# Fitting a nanobody to a Sporolactobacillaceae cytosolic protein

The site on this cytosolic protein from Sporolactobacillaceae presents two kinds of chemistry side by side: a helix bearing hydrophobic side chains, and a stretch of strand and loop rich in acidic and polar groups. A binder has to cover the first while making up for any water it strips from the second.

The target sequence is: MGMMSKLSAFFNSHVETSERNEDETLRTHYYKTTKDKLMDGIQSLIASEERFSLLDASKERGEISVNVVRGKKGFLVITVVNVRPFKTSVDISFTVEKGMNLGYGQKMIRQFYQRLDKEYTFVGVGINEQ

The starting nanobody, a VHH of 124 residues, is: QVQLVESGGGLVQAGGSLKVSCAASGRDLSIGTMAWFRQAPGKEREFVSGIFRSGISPYADSVKGRFTISRDNTKNTVSLQMDSLKPEDTAVYYCAAAVYLKYSDNVEGYFQYWGQGTQVTVSS

The two are predicted to dock like this:
């Protein structure tokens, strides 16, 4: 039981999206909209769910930090970057407060993207970029 | 597909500072977690510091408070500012990158790409 180092436990508690993630459902999503508009919409999405508690949002940094207070509790960070006019990326990371993710964070990320895909014009995932 | 190139290593006196950098090249626009490891002669390679895309940055206890990791996502670079250097910090420093994180008993198992290393030598 104590064989896992504190660092291994920390990494096992974390999941994030990325450009070339082997799990296609965790590849970075891109939308045809502005950073500000997307950040406003994400904050509204956060406010609409009891499981989320907004900690901070910075339009300058393109970052929204959220406590997940129901289910597997943890820390959610959404990063929004305008990569060119009307092409804005969203990356999502989740760290579970205790224990291992065991697929929970991946499922949360997929659900988050599904909601964004319905509200904004989805223009692709990362493998469609140079 | 991702190549990592470290730079900035060298010789420095104890108490001094040094900054090592790592540039990622390849076709990945959104590299996830990046990290620094080090290996001293005759020792196992050990984790030094990592940085998640979120900016959350775990540190090994032996370097906490002395080393600062940072990243520039627009250039796919990670840097390690090393202050108050000690002779025991002497090692080859390796950059590592994860395209995705997978569960592992070993922190090294989270990383798919590794650089060749840069030597840091701290003299007494």
């Amino acid at each position: 039981m104590g064989m896992m180092s504190k660092l291994s436990a920390f990494f096992n508690s974390h999941v994030e999206t990325s450009e070339r993630n082997e799990d296609e459902t965790l590849r970075t999503h891109y939308y045809k909209t502005t950073k500000d508009k997307l950040m406003d919409g994400i904050q509204s999405l956060i406010a609409s769910e009891e499981r989320f508690s907004l900690l901070d949002a910075s339009k300058e940094r393109g970052e929204i930090s959220v406590n997940v207070v129901r289910g597997k509790k943890g820390f959610l960070v959404i990063t929004v970057v305008n990569v060119r006019p009307f092409k804005t990326s969203v990356d999502i990371s989740f760290t579970v407060e205790k224990g291992m993710n065991l697929g929970y964070g991946q499922k949360m990320i997929r659900q988050f993207y599904q909601r964004l895909d319905k509200e904004y014009t989805f223009v692709g995932v990362g493998i469609n970029e140079q | 597909q991702v190549q990592l190139v470290e730079s900035g290593g060298g010789l420095v006196q104890a108490g001094g500072s040094l900054k090592v950098s790592c540039a990622a090249s390849g076709r990945d626009l959104s590299i996830g977690t990046m990290a620094w490891f080090r290996q001293a002669p005759g020792k196992e390679r050990e984790f030094v510091s990592g940085i998640f895309r979120s900016g959350i940055s775990p540190y090994a206890d032996s370097v906490k408070g002395r080393f600062t990791i940072s990243r520039d996502n627009t250039k796919n670079t990670v840097s390690l500012q090393m202050d108050s250097l000690k002779p025991e910090d002497t090692a080859v420093y390796y950059c590592a990158a994860a395209v995705y994180l997978k569960y592992s008993d070993n922190v090294e198992g989270y990383f798919q790409y590794w650089g060749q290393g840069t030597q840091v030598t701290v003299s007494s």

Numbering runs sequentially along each chain and follows no antibody scheme. Every structure here, and every verdict on whether a mutation helps or harms binding, is computed rather than measured.

## 1. T33→V and D105→Y

The first variant pairs T33→V in CDR1 with D105→Y in CDR3, and it comes out behind the starting design in the prediction. One mutation swaps a hydroxyl for a methyl, and the other replaces a small acid with an aromatic ring. Neither design can be placed reliably on the target, so contacts cannot explain the difference. The starting design remains the current lead.

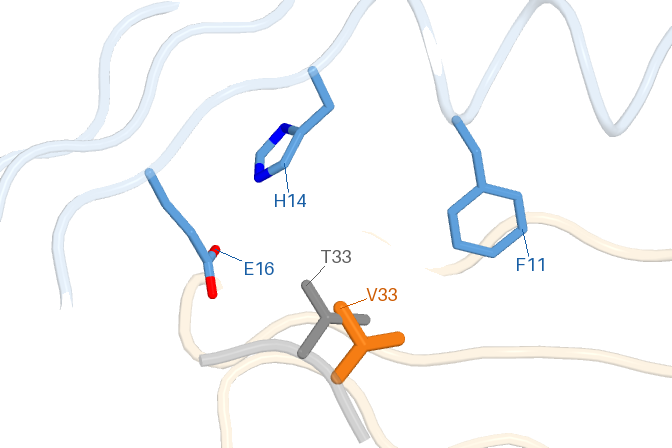
The binder's T33→V is shown with target F11, H14 and E16, with the old side chain gray, the new one orange and target residues blue. In every panel, a dashed line is a polar contact in that particular model; a bond that most other predictions lack is treated as absent in the text.

## 2. P58→I and Y110→N

Combining P58→I in CDR2 with Y110→N in CDR3 is predicted to strengthen binding. The nanobody now has a defined placement, with I58 resting against L7 and F10 of the target helix and N110 only grazing target F11.

Isoleucine offers a larger hydrophobic surface than proline and frees the backbone from the ring, which makes it a plausible contributor. Removing the bulky tyrosine could matter too, and the two effects cannot be separated. Both mutations are carried forward.

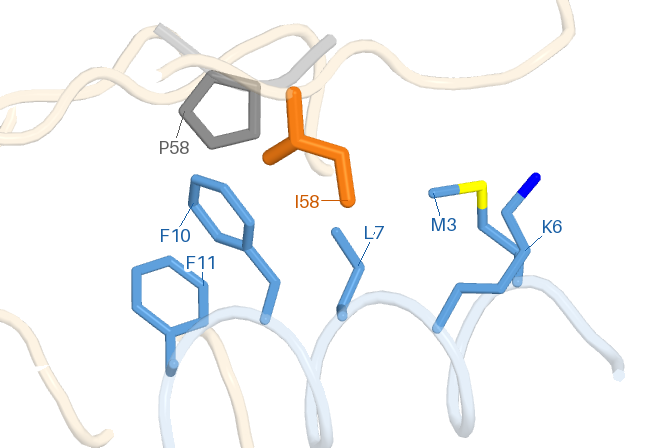
P58→I is shown with target M3, K6, L7, F10 and F11.

## 3. I56→T and L101→F

With I56→T in CDR2 and L101→F in CDR3, the variant falls far behind in the prediction. In the current lead, I56 lies against target F10, F75 and T95, while L101 meets target F11. The variant has no dependable placement. Threonine may supply too little hydrophobic surface, or phenylalanine may crowd the space that leucine fills.

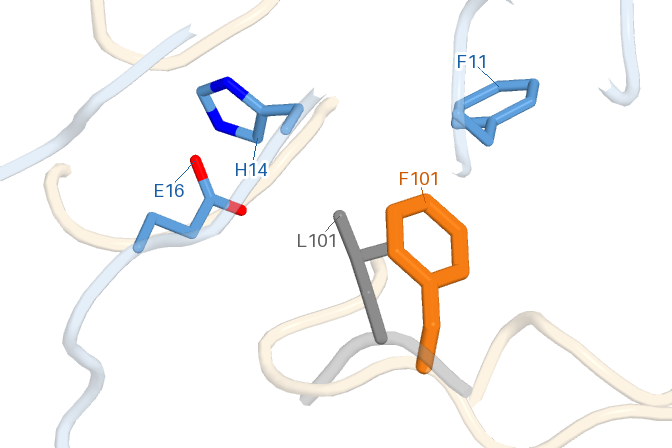
L101→F is overlaid on the earlier design's pose, beside target F11, H14 and E16.

## 4. D105→S and F111→I

The CDR3 mutations D105→S and F111→I are together predicted to weaken binding. Beforehand, D105 hydrogen bonds to target S8 and F111 leans on target F11. Afterward, the binding mode is uncertain. A shorter serine might not reach its partner, and isoleucine gives up a pairing of aromatic rings, so either could be responsible.

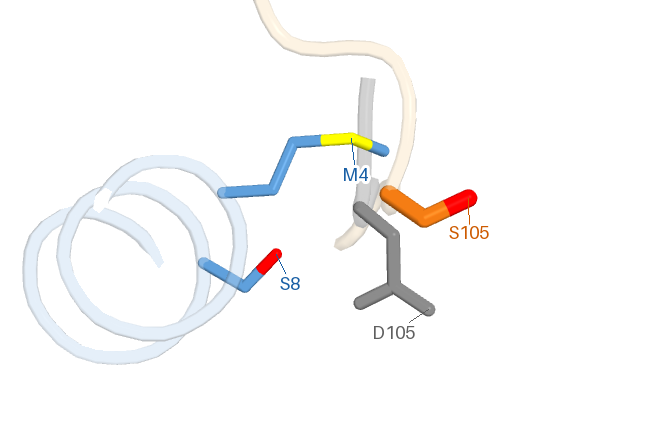
D105→S is shown with target M4 and S8.

## 5. F52→R

On its own, F52→R in CDR2 comes out far behind in the prediction. The current lead's F52 sits among target F10, F11 and H14, and with arginine there the model finds no clear way to dock the nanobody. In this background, exchanging a ring for a flexible, charged chain apparently costs more than it returns.

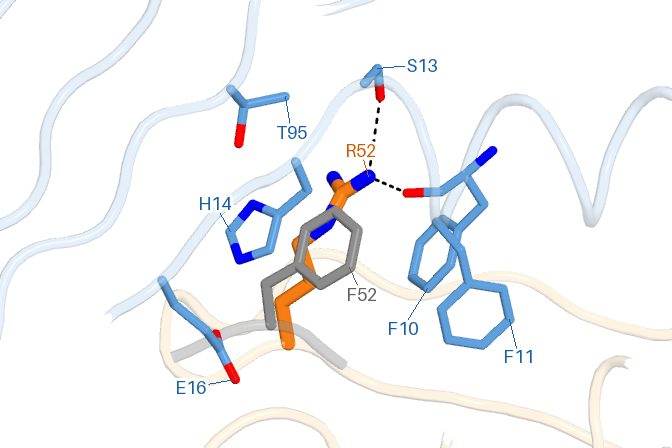
F52→R is shown with target F10, F11, S13, H14, E16 and T95.

## 6. F52→H

F52→H is predicted to weaken binding sharply. The complex becomes too uncertain to say what replaces the contacts with target F10, F11 and H14. Histidine keeps a flat ring but is smaller and more polar, which suggests that a ring alone is not enough here.

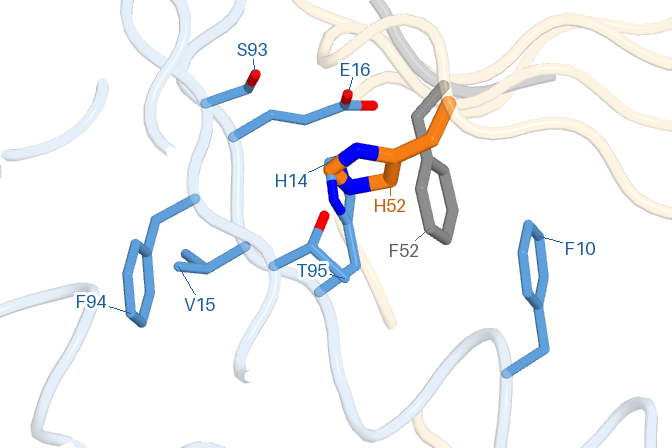
F52→H is overlaid on the earlier design's pose, near target residues including F10, H14, E16 and T95.

## 7. Y100→R

Y100→R in CDR3 comes out ahead in the prediction. The tyrosine lies against target N21 and E22, whereas the arginine lies against E22 and D23. A positive side chain probably suits this acidic loop better than a neutral ring does. CDR1 also gains contacts: D28 forms a backbone hydrogen bond to target Y30, and L29 meets target E19. This variant becomes the current lead.

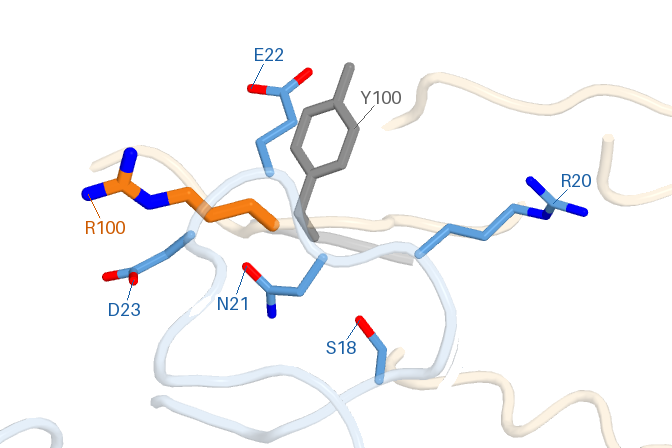
Y100→R is shown with target S18, R20, N21, E22 and D23.

## 8. S57→K and S104→Q

S57→K in CDR2 and S104→Q in CDR3 bring a large predicted loss of binding. In the current lead, S57 only brushes target F10, and S104 uses its backbone to hydrogen bond with target S8 and N12. The variant cannot be positioned reliably. Both replacements are longer and might disturb their loops, but the old contacts offer no clear explanation.

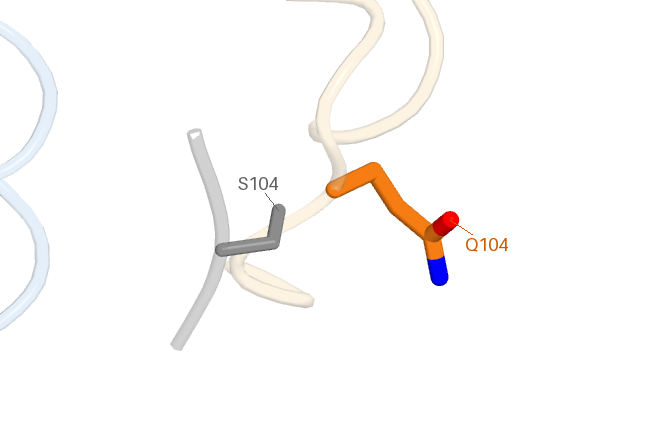
S104→Q is overlaid on the earlier design's pose, with no target residue near enough to draw.

## 9. F52→S

The prediction puts F52→S far behind the current lead. Serine is probably too short to fill the space that phenylalanine occupies among target F10, F11 and H14, and no well-defined complex emerges.

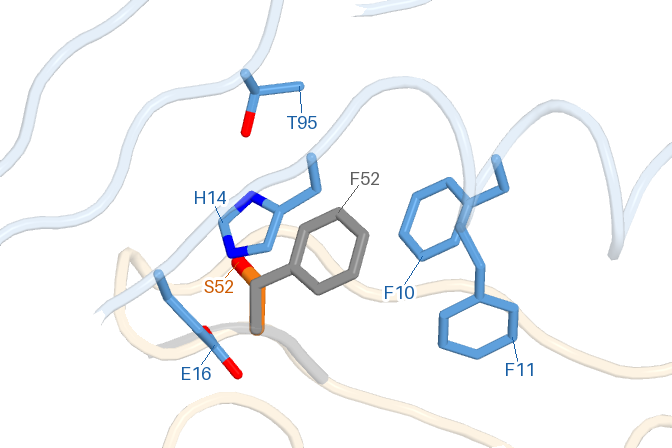
F52→S is overlaid on the earlier design's pose, beside target F10, F11, H14, E16 and T95.

## 10. S30→D and V99→R

S30→D in CDR1 with V99→R in CDR3 is predicted to weaken binding greatly. The current lead's S30 fits against target E19 and T28, pairs its backbone with that of E19, and hydrogen bonds to target D91. V99 makes backbone hydrogen bonds to target S18 and N21 and touches R20 and E22.

The variant has no settled placement. Aspartate would bring negative charge close to the target's acids, and arginine would add bulk and positive charge beside target R20. Either might upset the fit.

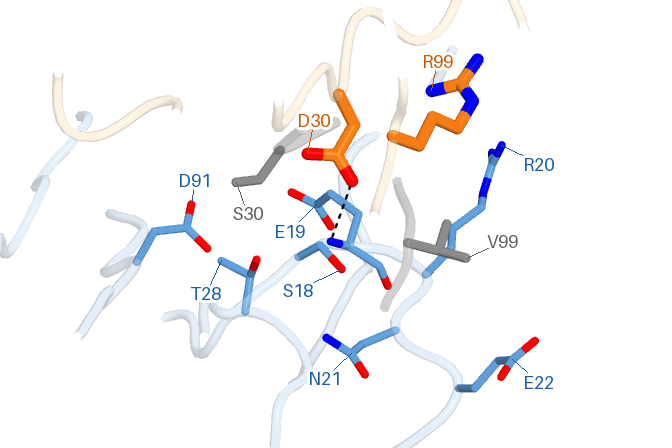
S30→D and V99→R are shown with target S18, E19, R20, N21, E22, T28 and D91.

## 11. S30→Y and F52→L

The variant carrying S30→Y and F52→L comes out far behind in the prediction, and its binding mode is unresolved. Tyrosine may be too large for the serine's niche by target E19, T28 and D91. Leucine stays hydrophobic but presents a different shape to target F10, F11 and H14. The loss cannot be assigned to one mutation.

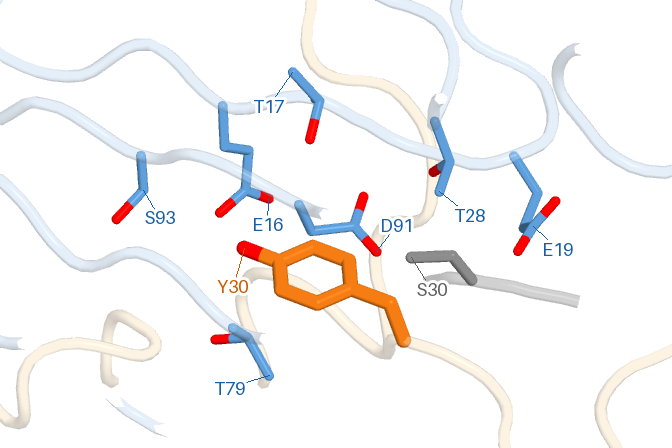
S30→Y is shown with target residues including E19, T28, T79 and D91.

## 12. F52→I and L101→I

Predicted binding drops steeply with F52→I and L101→I. In the current lead, both residues touch target F11 and H14, and F52 also reaches F10. The variant yields no trustworthy complex. Isoleucine branches close to the backbone, so the result suggests that shape matters on this patch as well as hydrophobicity.

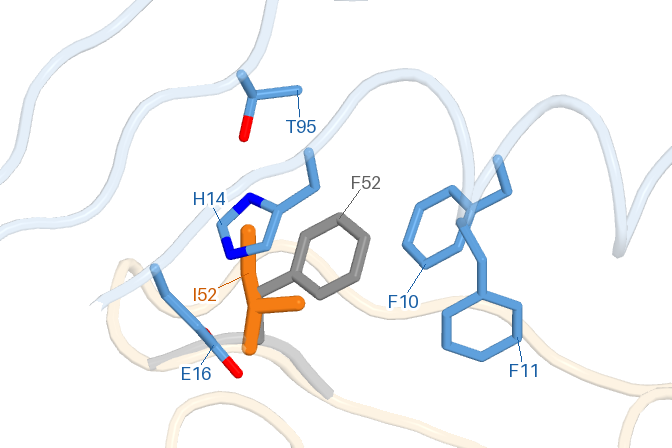
F52→I is overlaid on the earlier design's pose, beside target F10, F11, H14, E16 and T95.

## 13. D105→N

D105→N in CDR3 comes out behind in the prediction. Aspartate hydrogen bonds to target S8, whereas asparagine only skims M4 and S8. The neutral amide may be a poorer partner for that serine than the carboxylate is. Over in CDR1, the backbone hydrogen bonds from D28 to target Y30 and from S30 to target E19 also disappear.

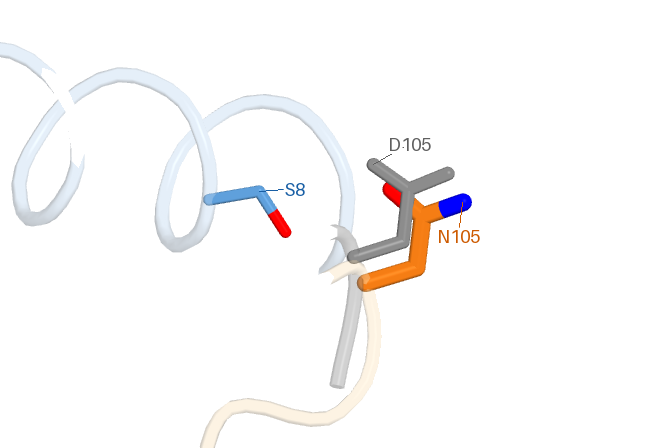
D105→N is shown with target S8.

## 14. D28→N and F52→R

D28→N in CDR1 with F52→R in CDR2 comes out far ahead in the prediction and becomes the current lead. D28 has a backbone hydrogen bond to target Y30 and a salt bridge with R84, but it also sits near the like charge of target E129. N28 instead rests on target V83 and hydrogen bonds to its backbone, so the neutral amide may relieve a repulsion.

R52 keeps the phenylalanine's contact with target F10 and H14, gives up F11, and adds a hydrogen bond to the F10 backbone. Elsewhere, I58 gains target M3 and K6, and V99 pairs its backbone with that of target E22. Some packing is lost, between S30 and target E19, S54 and target V77, and I56 and target F10.

F52→R alone is heavily penalized in variant 5, which has neither N28 nor R100. Its effect may therefore depend on how the other loops seat the nanobody. D28→N is never tested alone, so the credit belongs to the pair.

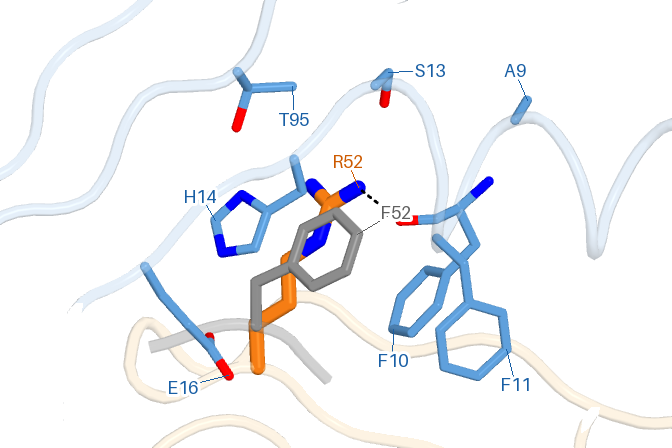
F52→R is shown with target A9, F10, F11, S13, H14, E16 and T95.

## 15. S30→D and N106→T

Together, S30→D in CDR1 and N106→T in CDR3 are predicted to weaken binding severely. In the current lead, S30 hydrogen bonds to target E19, T28 and D91, while N106 has no consistent partner. The variant loses its defined placement. Suspicion falls on the aspartate, though this pair does not isolate it.

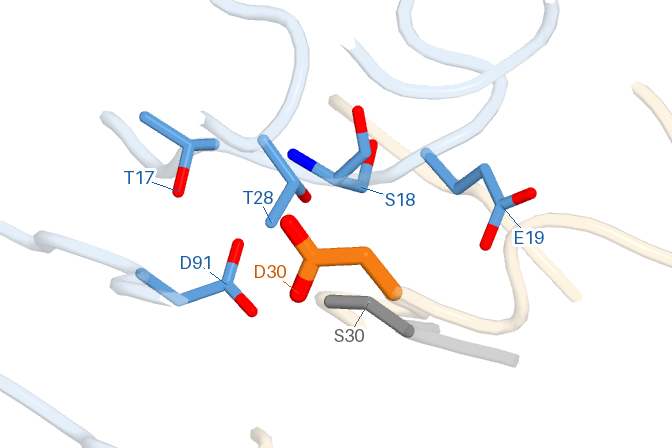
S30→D is overlaid on the earlier design's pose, beside target T17, S18, E19, T28 and D91.

## 16. S30→D

S30→D by itself lands far behind in the prediction. The nanobody shifts, and D30 leaves the serine's partners, target T28 and D91, to hydrogen bond with target S18 and the backbone of E19 and R20. Repulsion from D91 is a likely cause.

In the new position, T33 meets target F11 and R53 forms a salt bridge with target E16. These gains apparently do not compensate, as N28 loses its packing against target V83, L29 leaves target E19, and T33 loses its backbone hydrogen bond to E16.

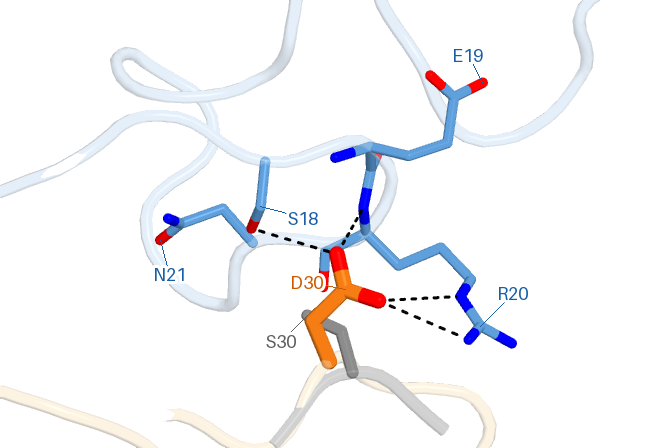
S30→D is shown with the old binder overlaid on the new pose, beside target S18, E19, R20 and N21.

## The final design

The best design is variant 14, which carries D28→N, F52→R, P58→I, Y100→R and Y110→N. It comes out far ahead of the start in the prediction, and its interface is modelled with confidence.

Its sequence is: QVQLVESGGGLVQAGGSLKVSCAASGRNLSIGTMAWFRQAPGKEREFVSGIRRSGISIYADSVKGRFTISRDNTKNTVSLQMDSLKPEDTAVYYCAAAVRLKYSDNVEGNFQYWGQGTQVTVSS

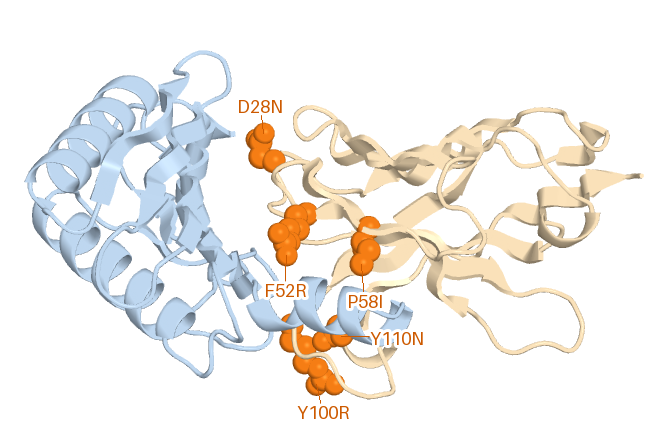
The whole final complex is shown with the target pale blue, the binder pale orange and the side chains that differ from the start as orange spheres.

## What this target wants from a binder

Along the target helix, the predictions favor hydrophobic cover. The binder's I58 spans target M3, K6, L7 and F10, framework F47 meets L7, and L101, Y103, V107 and F111 gather around target F11. Framework D61 adds a salt bridge with target K6.

On the acidic side, they favor positive side chains and backbone pairing. R100 forms a salt bridge with target E22, and R53 does so with target D91, while S30 and V99 pair with the backbone of the target loop. Position 30 appears to need a small, neutral hydrogen bonding residue. Asparagine at 28 and arginine at 52, each bonding to target backbone, are favored together in the presence of R100. With aspartate at 28, phenylalanine fares best of the residues tried at 52.

The predictions argue against an acid at binder position 30, against serine or histidine at 52, and against replacing D105, even though it has no steady contact in the final model. Variants that reshape the hydrophobic residues at 56, 101 and 111 also fall behind, although those mutations are only tested in pairs.